The target was bacterial D,D-heptose 1,7-bisphosphate phosphatase.

Target sequence: MKPVFLDRDGVISIFTPDDYIKKWSEFEFLPTAFEGLKKLTENGFDIVIISNQAGVGRGLFSIEDLQNITQKMQQELKKHGAEIYKVYYCVHKKEDDCNCRKPKIGLIEQFIAENGEFEREKTFFVGDADVDIETGIKSGLRTILVLSGKTKLVDEVQSWNFKPEFIANNIKEAADIIIKETKKGE

Starting minibinder sequence: MTTVELIIQLARDLLKELRWRVGTLESGEATSEEMFVRQLRGLVRYADQQFAALIAKYEREERERQ

Co-folded model of the target and the binder:
């Protein structure tokens, strides 16, 4: 299998500052999400979503609400030729000190336990925030920061302890980078 | 890239996205009217967020030059 790890919010869905997507009517796809994920699917990548959803642990919406959002998101993506292999959420609030909330790597470890190891040095993690880049690097993955969510300007990266290997404007550009880099390694 | 060049790039990306979404609705391929309107609301909100960040950067740079 050929996994690619993606954050959800700010990569696939529109980032909502200081709030959560709590129901399907609040979920809105980013520009380029359909085309970007379709490219990855067509090039044989298994798309794996890794997302913090602390709103569930805070009691702002239920696991059932999160499952409904996820199912409907996948249905719409599939209509556009984009297939999600698996979705992993951390539903804990920060205060719970769990092992799965990014930048901890517990969700990637869960993926490995369920699906087996993969070639980490050839595998990308795409996210919109410093915690995504840290998660990817700590997991031995290659990293791409998209500027379509929480992080909007390259300047913001200058203060980070963990820097992305690539910066792209959105998931479509990130997909182009991944495809190009994968061909180099063949 | 300069901040103005980044603003232009964002504008071009949004125009391409809007053209694509209108085209899929008119062809009847993959998008209902309800989904189109919801996605249009999302595109407007995204554009506001991204332009606001770039415009604020441009204005700060202009103040520093003066």
């Amino acid at each position: 299998m050929k996994p690619v790890f993606l954050d959800r919010d700010g990569v696939i869905s529109i980032f909502t500052p200081d709030d959560y997507i709590k129901k399907w009517s609040e979920f809105e796809f980013l520009p380029t999400a359909f085309e970007g994920l379709k490219k990855l699917t067509e090039n044989g990548f298994d798309i794996v979503i890794i997302s913090n959803q602390a709103g569930v642990g805070r009691g702002l919406f239920s696991i059932e609400d999160l499952q409904n959002i996820t199912q409907k998101m996948q249905q719409e993506l599939k209509k556009h030729g984009a297939e999600i292999y698996k979705v992993y959420y951390c539903v804990h609030k920060k205060e719970d000190d769990c092992n799965c909330r990014k930048p901890k790597i517990g969700l990637i470890e869960q993926f490995i336990a369920e699906n087996g190891e993969f070639e980490r040095e050839k595998t990308f993690f795409v996210g919109d925030a410093d915690v995504d880049i840290e998660t990817g690097i700590k997991s031995g993955l290659r990293t791409i920061l998209v500027l379509s969510g929480k992080t909007k300007l390259v300047d913001e990266v200058q203060s980070w302890n963990f820097k992305p290997e690539f910066i792209a404007n959105n998931i479509k550009e990130a997909a182009d980078i991944i495809i190009k880099e994968t061909k180099k390694g063949e | 890239m300069t901040t103005v060049e980044l603003i232009i790039q964002l504008a071009r990306d949004l125009l391409k996205e809007l053209r694509w979404r209108v085209g899929t609705l008119e062809s009847g391929e993959a998008t209902s009217e309800e989904m189109f309107v919801r996605q249009l609301r999302g595109l407007v909100r995204y554009a506001d967020q991204q332009f606001a960040a770039l415009i604020a950067k441009y204005e700060r740079e202009e103040r520093e030059r003066q």

All structures and binding effects described here were computed and await experimental testing.

The first variant carried R45F+Y46V, both in helix 2 of the binder. R45 had formed a salt bridge with target E28, while Y46 lay against target I14, L30, P31 and S148. With these mutations, the predicted hold on the target loosened greatly, and the starting sequence remained the working design. No reliable bound structure emerged. Losing either the charge pair or the broad aromatic surface could have been responsible.

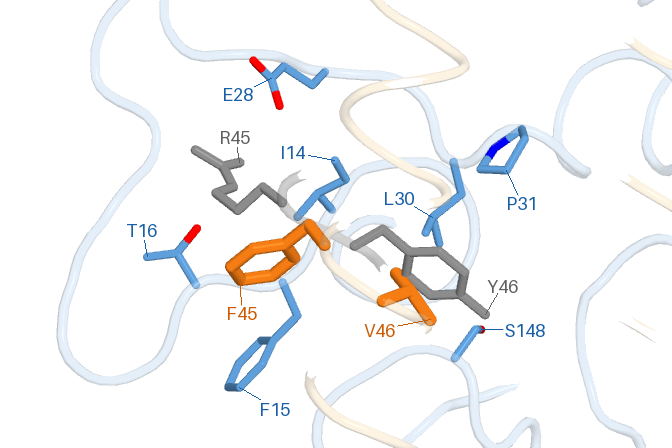
Y46V and R45F beside target I14, E28, L30, P31 and S148, with old side chains gray, new ones orange and target residues blue. Here and below, any dashes link polar atoms that lie close in one sampled model; the discussion ignores those that don't recur across predictions.

In R21W+K57A, the helix 1 arginine had only grazed target F29, L30 and F34, whereas the helix 2 lysine had touched target L153 and paired with D155. Introduced into the binder, the mutations gave a predicted affinity that was essentially conserved, and they were not kept. W21 rested on target F34, A57 retained L153, and binder R45 gained contacts with target I14 and the F15 backbone. Either the lost salt bridge was dispensable or these gains offset it.

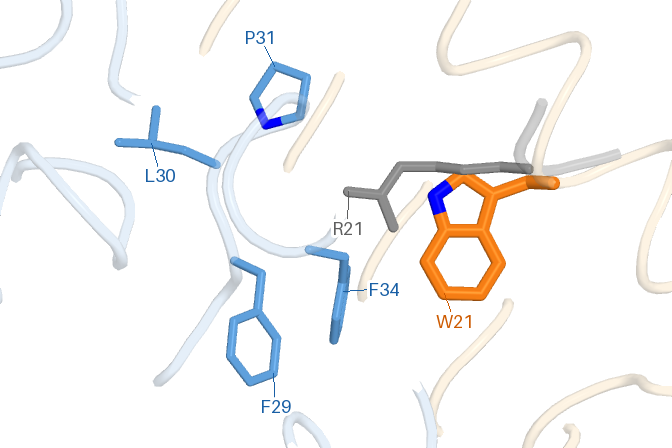
R21W beside target F29, L30, P31 and F34.

D13L+R38E altered two charges. D13, in helix 1, had sat near the like-charged target E173. R38, in helix 2, had contacted target W24 and S25 and hydrogen-bonded to the backbone of W24 and F27. Compared with the working design, this variant showed a large loss of predicted affinity and was discarded. Its placement was uncertain, but glutamate cannot donate hydrogen bonds to backbone carbonyls and might have been repelled by target E28. A cost from D13L could not be excluded.

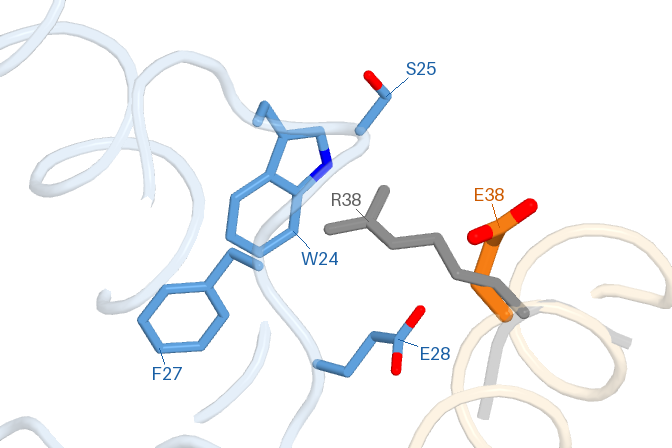
R38E, overlaid on the earlier design's pose, with target W24, S25, F27 and E28.

Y46I+A53K replaced the tyrosine lying against target I14, L30, P31 and S148, along with a helix 2 alanine touching target K152. The modelled grip weakened sharply, and neither mutation was retained. No dependable pose was found. Isoleucine probably could not cover the same surface as the ring, and the lysine would have brought positive charge close to target K152.

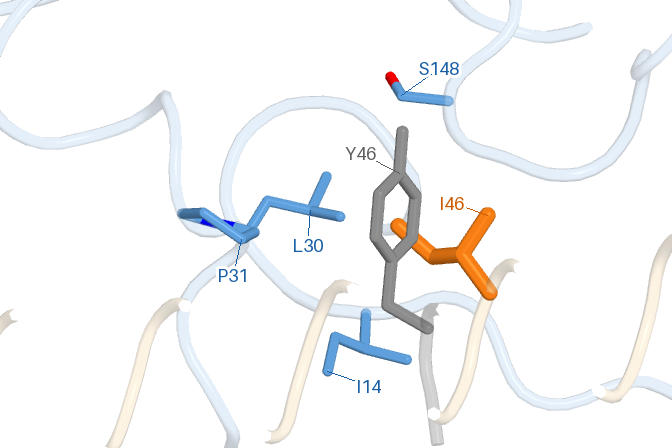
Y46I among target I14, L30, P31 and S148.

E5Q+M35E combined a helix 1 position lacking steady target contact with a helix 2 methionine that had leaned on target W24 and E76. The resulting predicted affinity was compromised, so the working design stood. Binder E35 now lay near the like charge of target E76, while binder R38 and Y46 lost their packing against target W24 and I14, respectively. Repulsion in place of a neutral contact was the likeliest explanation.

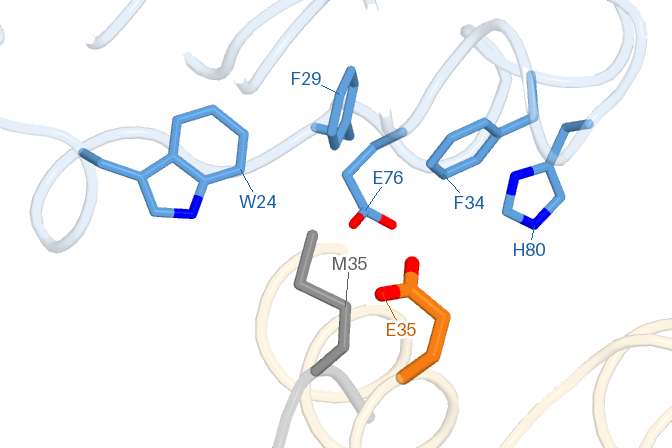
M35E with target W24, F29, F34, E76 and H80.

Y46L+K57D put leucine in place of the ring beside target L30 and P31, and reversed the charge that had paired with target D155. Relative to the working design, computed affinity fell steeply, and the variant was dropped. The complex could not be modelled with confidence. Aspartate might have repelled D155, but valine, isoleucine and leucine at binder position 46 had now all accompanied large losses, suggesting that hydrophobicity alone could not replace tyrosine.

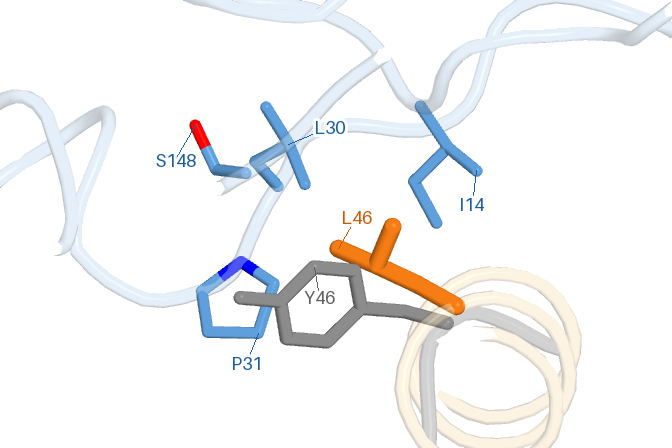
Y46L, superimposed on the earlier design's pose, with target I14, L30, P31 and S148.

R21M+Q50Y changed the arginine that skimmed target F29, L30 and F34, and a helix 2 glutamine that had touched target K152 and hydrogen-bonded to the L147 backbone. With this pair, the predicted hold loosened, and both were set aside. M21 made no steady contact, and Y50 kept K152 but lost the hydrogen bond. Elsewhere, binder R41 and R45 gained packing, while E17 lost its bond to the target T32 backbone and Y46 left target I14. The bulky ring probably could not reproduce the bonding geometry of the amide.

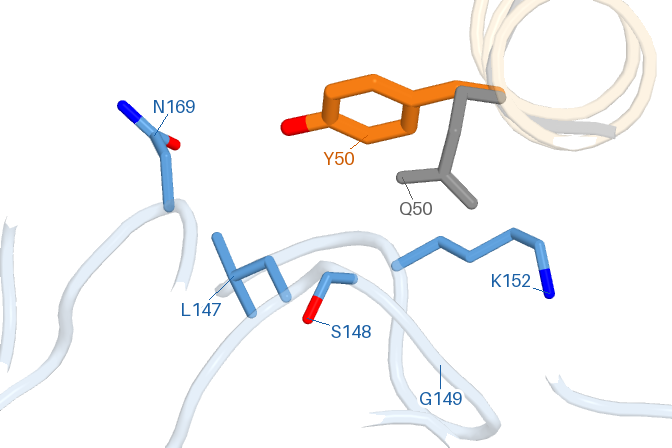
Q50Y near target L147, S148, G149, K152 and N169.

In R41L+A53N, the helix 2 arginine had bonded to the target S25 backbone and formed a salt bridge with E28, and the alanine had touched target K152. Together the mutations gave a severely compromised predicted affinity and were rejected. No clear binding mode remained. Leucine could make neither polar interaction, and asparagine might have crowded K152, although the two effects could not be separated.

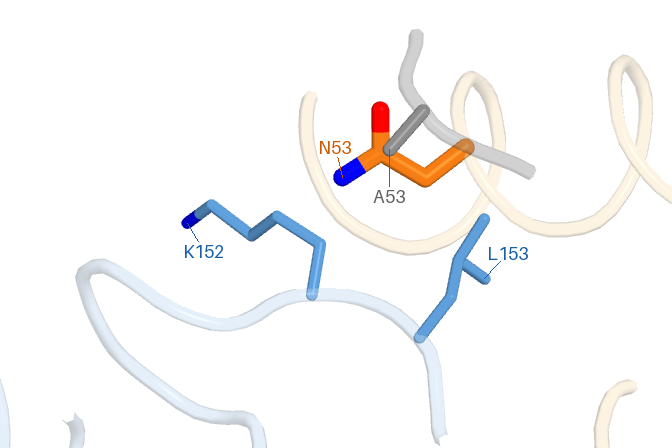
A53N beside target K152 and L153.

I7M+L25Y altered two helix 1 residues, neither in steady contact with the target. In comparison to the working design, this binder showed a gain in predicted affinity and became the new working design. M7 and Y25 made no steady contact either. Binder R41 gained packing against target E28, while E17 lost its bond to the target T32 backbone and Y46 its contact with target I14. These shifts did not readily explain the gain.

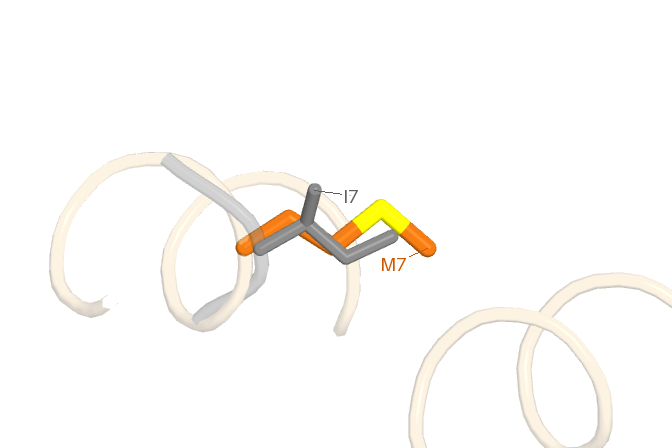
I7M, with no target residue close enough to be drawn.

On this background, E17N+Q50E changed a helix 1 glutamate that had touched target P31 and paired with K172, despite lying near target E35. It also replaced the glutamine bonded to the target L147 backbone. The predicted hold slackened greatly, and the pair was abandoned. There was no trustworthy pose to inspect, but asparagine could not preserve the salt bridge, and glutamate would lack the hydrogen bond donor of glutamine.

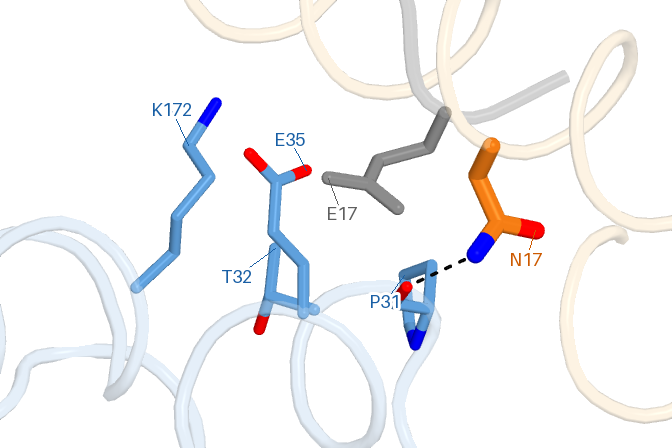
E17N with target P31, T32, E35 and K172.

M35D+R38K replaced residues that, in the working design, rested on target F29 and E76 and on target W24, respectively. Introduced into the binder, they left computed affinity far lower and were not adopted. K38 bonded to the backbone of target W24 and F27 and packed against E28, where binder R41 lost its packing. D35 lay near target E76. As with M35E, bringing two acids together was the probable cost.

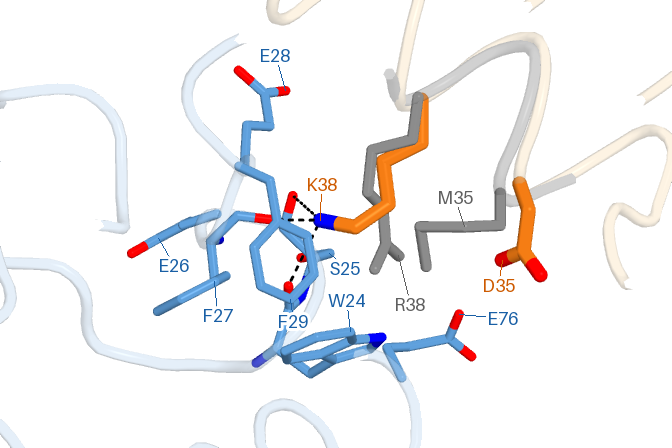
R38K and M35D with target W24, F27, E28, F29 and E76.

L54M+K57N lay toward the end of helix 2, where L54 had brushed target L153 and K57 had engaged both L153 and D155. Against the working design, the variant showed a loss of predicted affinity and was not kept. M54 had no steady contact, and N57 retained only L153, although binder R41 regained its bond to the target S25 backbone. The missing salt bridge might have contributed, but its loss had been tolerated in R21W+K57A, leaving the cause uncertain.

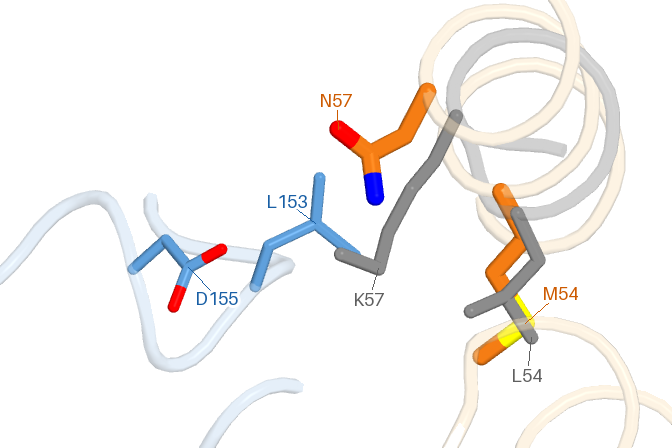
K57N and L54M beside target L153 and D155.

Q9E+K57F changed a helix 1 glutamine at the fringe of target N169 and E173, together with the lysine paired with target D155. With these mutations, the modelled hold loosened markedly, and the working design was retained. F57 still touched target L153 without the salt bridge, and E9 only skimmed N169. Binder K16 approached the like-charged target K172, and R41 lost packing against target E28. Less favorable electrostatics across several sites might have added up.

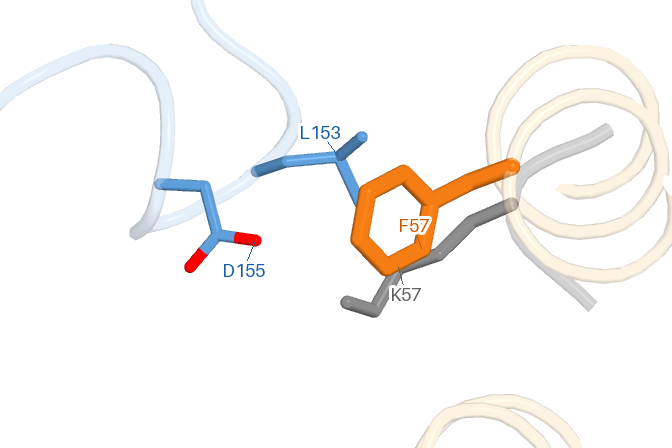
K57F beside target L153 and D155.

R38S+R45K replaced two arginines, the first lying against target W24 and the second touching target I14 and pairing with E28. The pair gave a predicted affinity that was about the same, and it was not carried forward. S38 made only glancing contact with target F27 and E28, while K45 packed against I14 and E28 and preserved the salt bridge. Binder K16 neared target K172, and R21 lost contact with target F34. Lysine apparently sufficed at position 45, and in this combination R38 was dispensable.

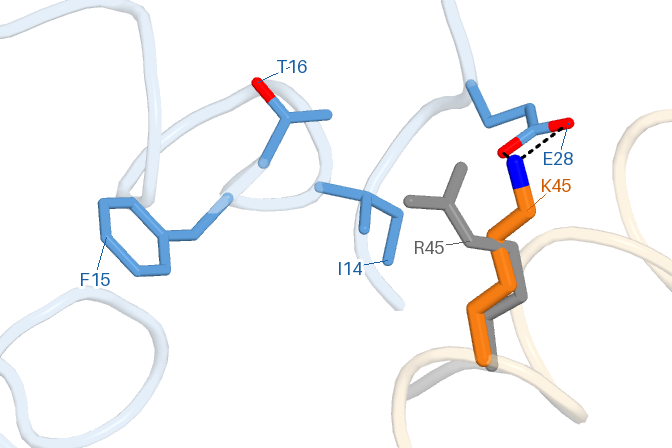
R45K with target I14, F15, T16 and E28.

E17N+G42N removed the glutamate paired with target K172 and added a side chain to a helix 2 glycine that had scarcely touched target I14, E28 and F29. Compared with the working design, the binder suffered a large loss of predicted affinity and was discarded. It could not be placed reliably. E17N had now appeared in two large losses, implicating the salt bridge, although N42 might also have obstructed close approach of the helix.

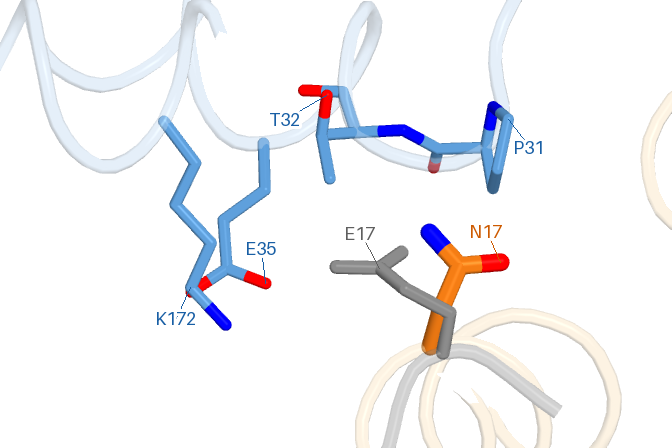
E17N, laid onto the earlier design's pose, with target P31, T32, E35 and K172.

R38A+R41K shortened the arginine on target W24 and the one that both packed and paired with target E28. The computed hold became far weaker, so neither change was kept. No well-defined complex resulted. Because a small residue at position 38 had been tolerated in R38S+R45K, suspicion fell on R41K, whose amine might not match the reach and flat bonding surface of arginine.

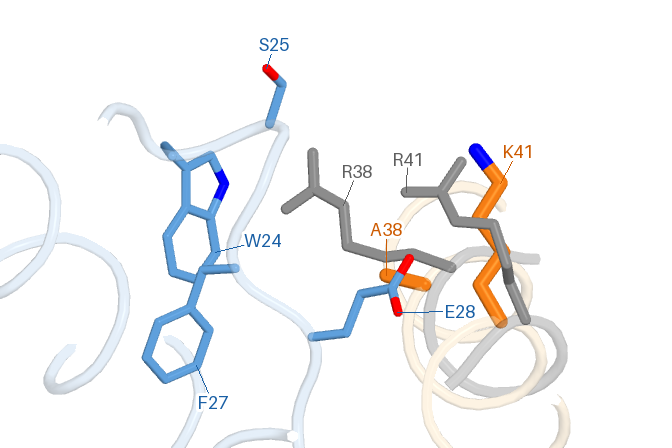
R38A and R41K, overlaid on the earlier design's pose, with target W24, S25, F27 and E28.

R19E+R21I replaced two helix 1 arginines. R19 had made no steady target contact, and R21 had rested on target F34. Introduced into the binder, the mutations gave a greatly improved predicted affinity, and this variant became the working design. Neither new residue contacted the target steadily, but the intervening binder W20 gained packing and a hydrogen bond with target E35. The changes might have let the tryptophan settle more favorably, although neither could be credited alone.

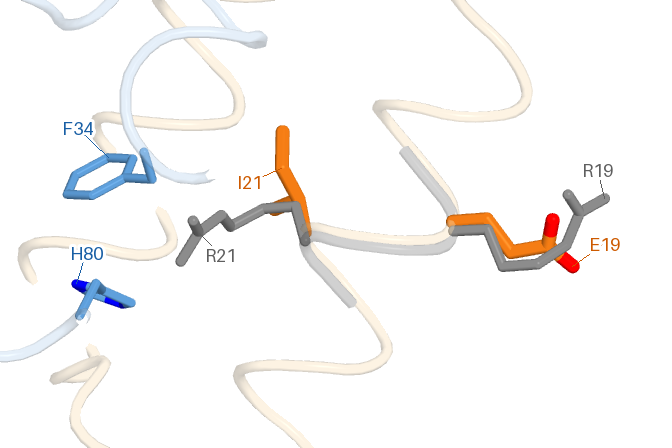
R21I and R19E with target F34 and H80.

The best design overall carried I7M+R19E+R21I+L25Y and was predicted to bind far better than the starting design, with a confidently modelled interface.

Final sequence: MTTVELMIQLARDLLKELEWIVGTYESGEATSEEMFVRQLRGLVRYADQQFAALIAKYEREERERQ

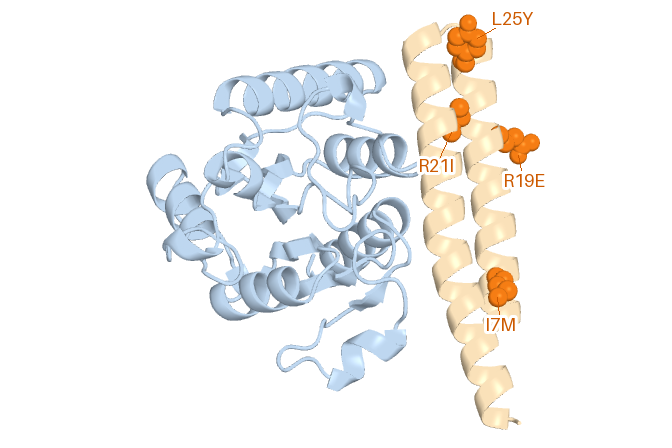
The whole final complex, with the target pale blue, the binder pale orange and side chains that differ from the start as orange spheres.

For this target, the predictions favored a binder whose helix 2 presented tyrosine at position 46 to target L30, P31 and S148, with arginine at 41 and arginine or lysine at 45 facing target E28. They also favored keeping the glutamines at 49 and 50 that bonded to the target F15 and L147 backbone, uncharged methionine at 35 beside target E76, and small residues at 42 and 53. Binder R38 and K57 contacted target W24 and D155, respectively, although each was replaceable in one combination. On helix 1, the preferred arrangement paired E17 with target K172 and set W20 against target F34, E35 and H80.

The changes to avoid, on these predictions, were acids at binder positions 35, 38, 50 and 57, aliphatic replacements for Y46, and removal of E17 or R41. Because mutations came in pairs, each of these assignments remained an inference. Both predicted gains came from preserving the main contact residues while changing helix 1 positions whose new side chains made no steady contact with the target.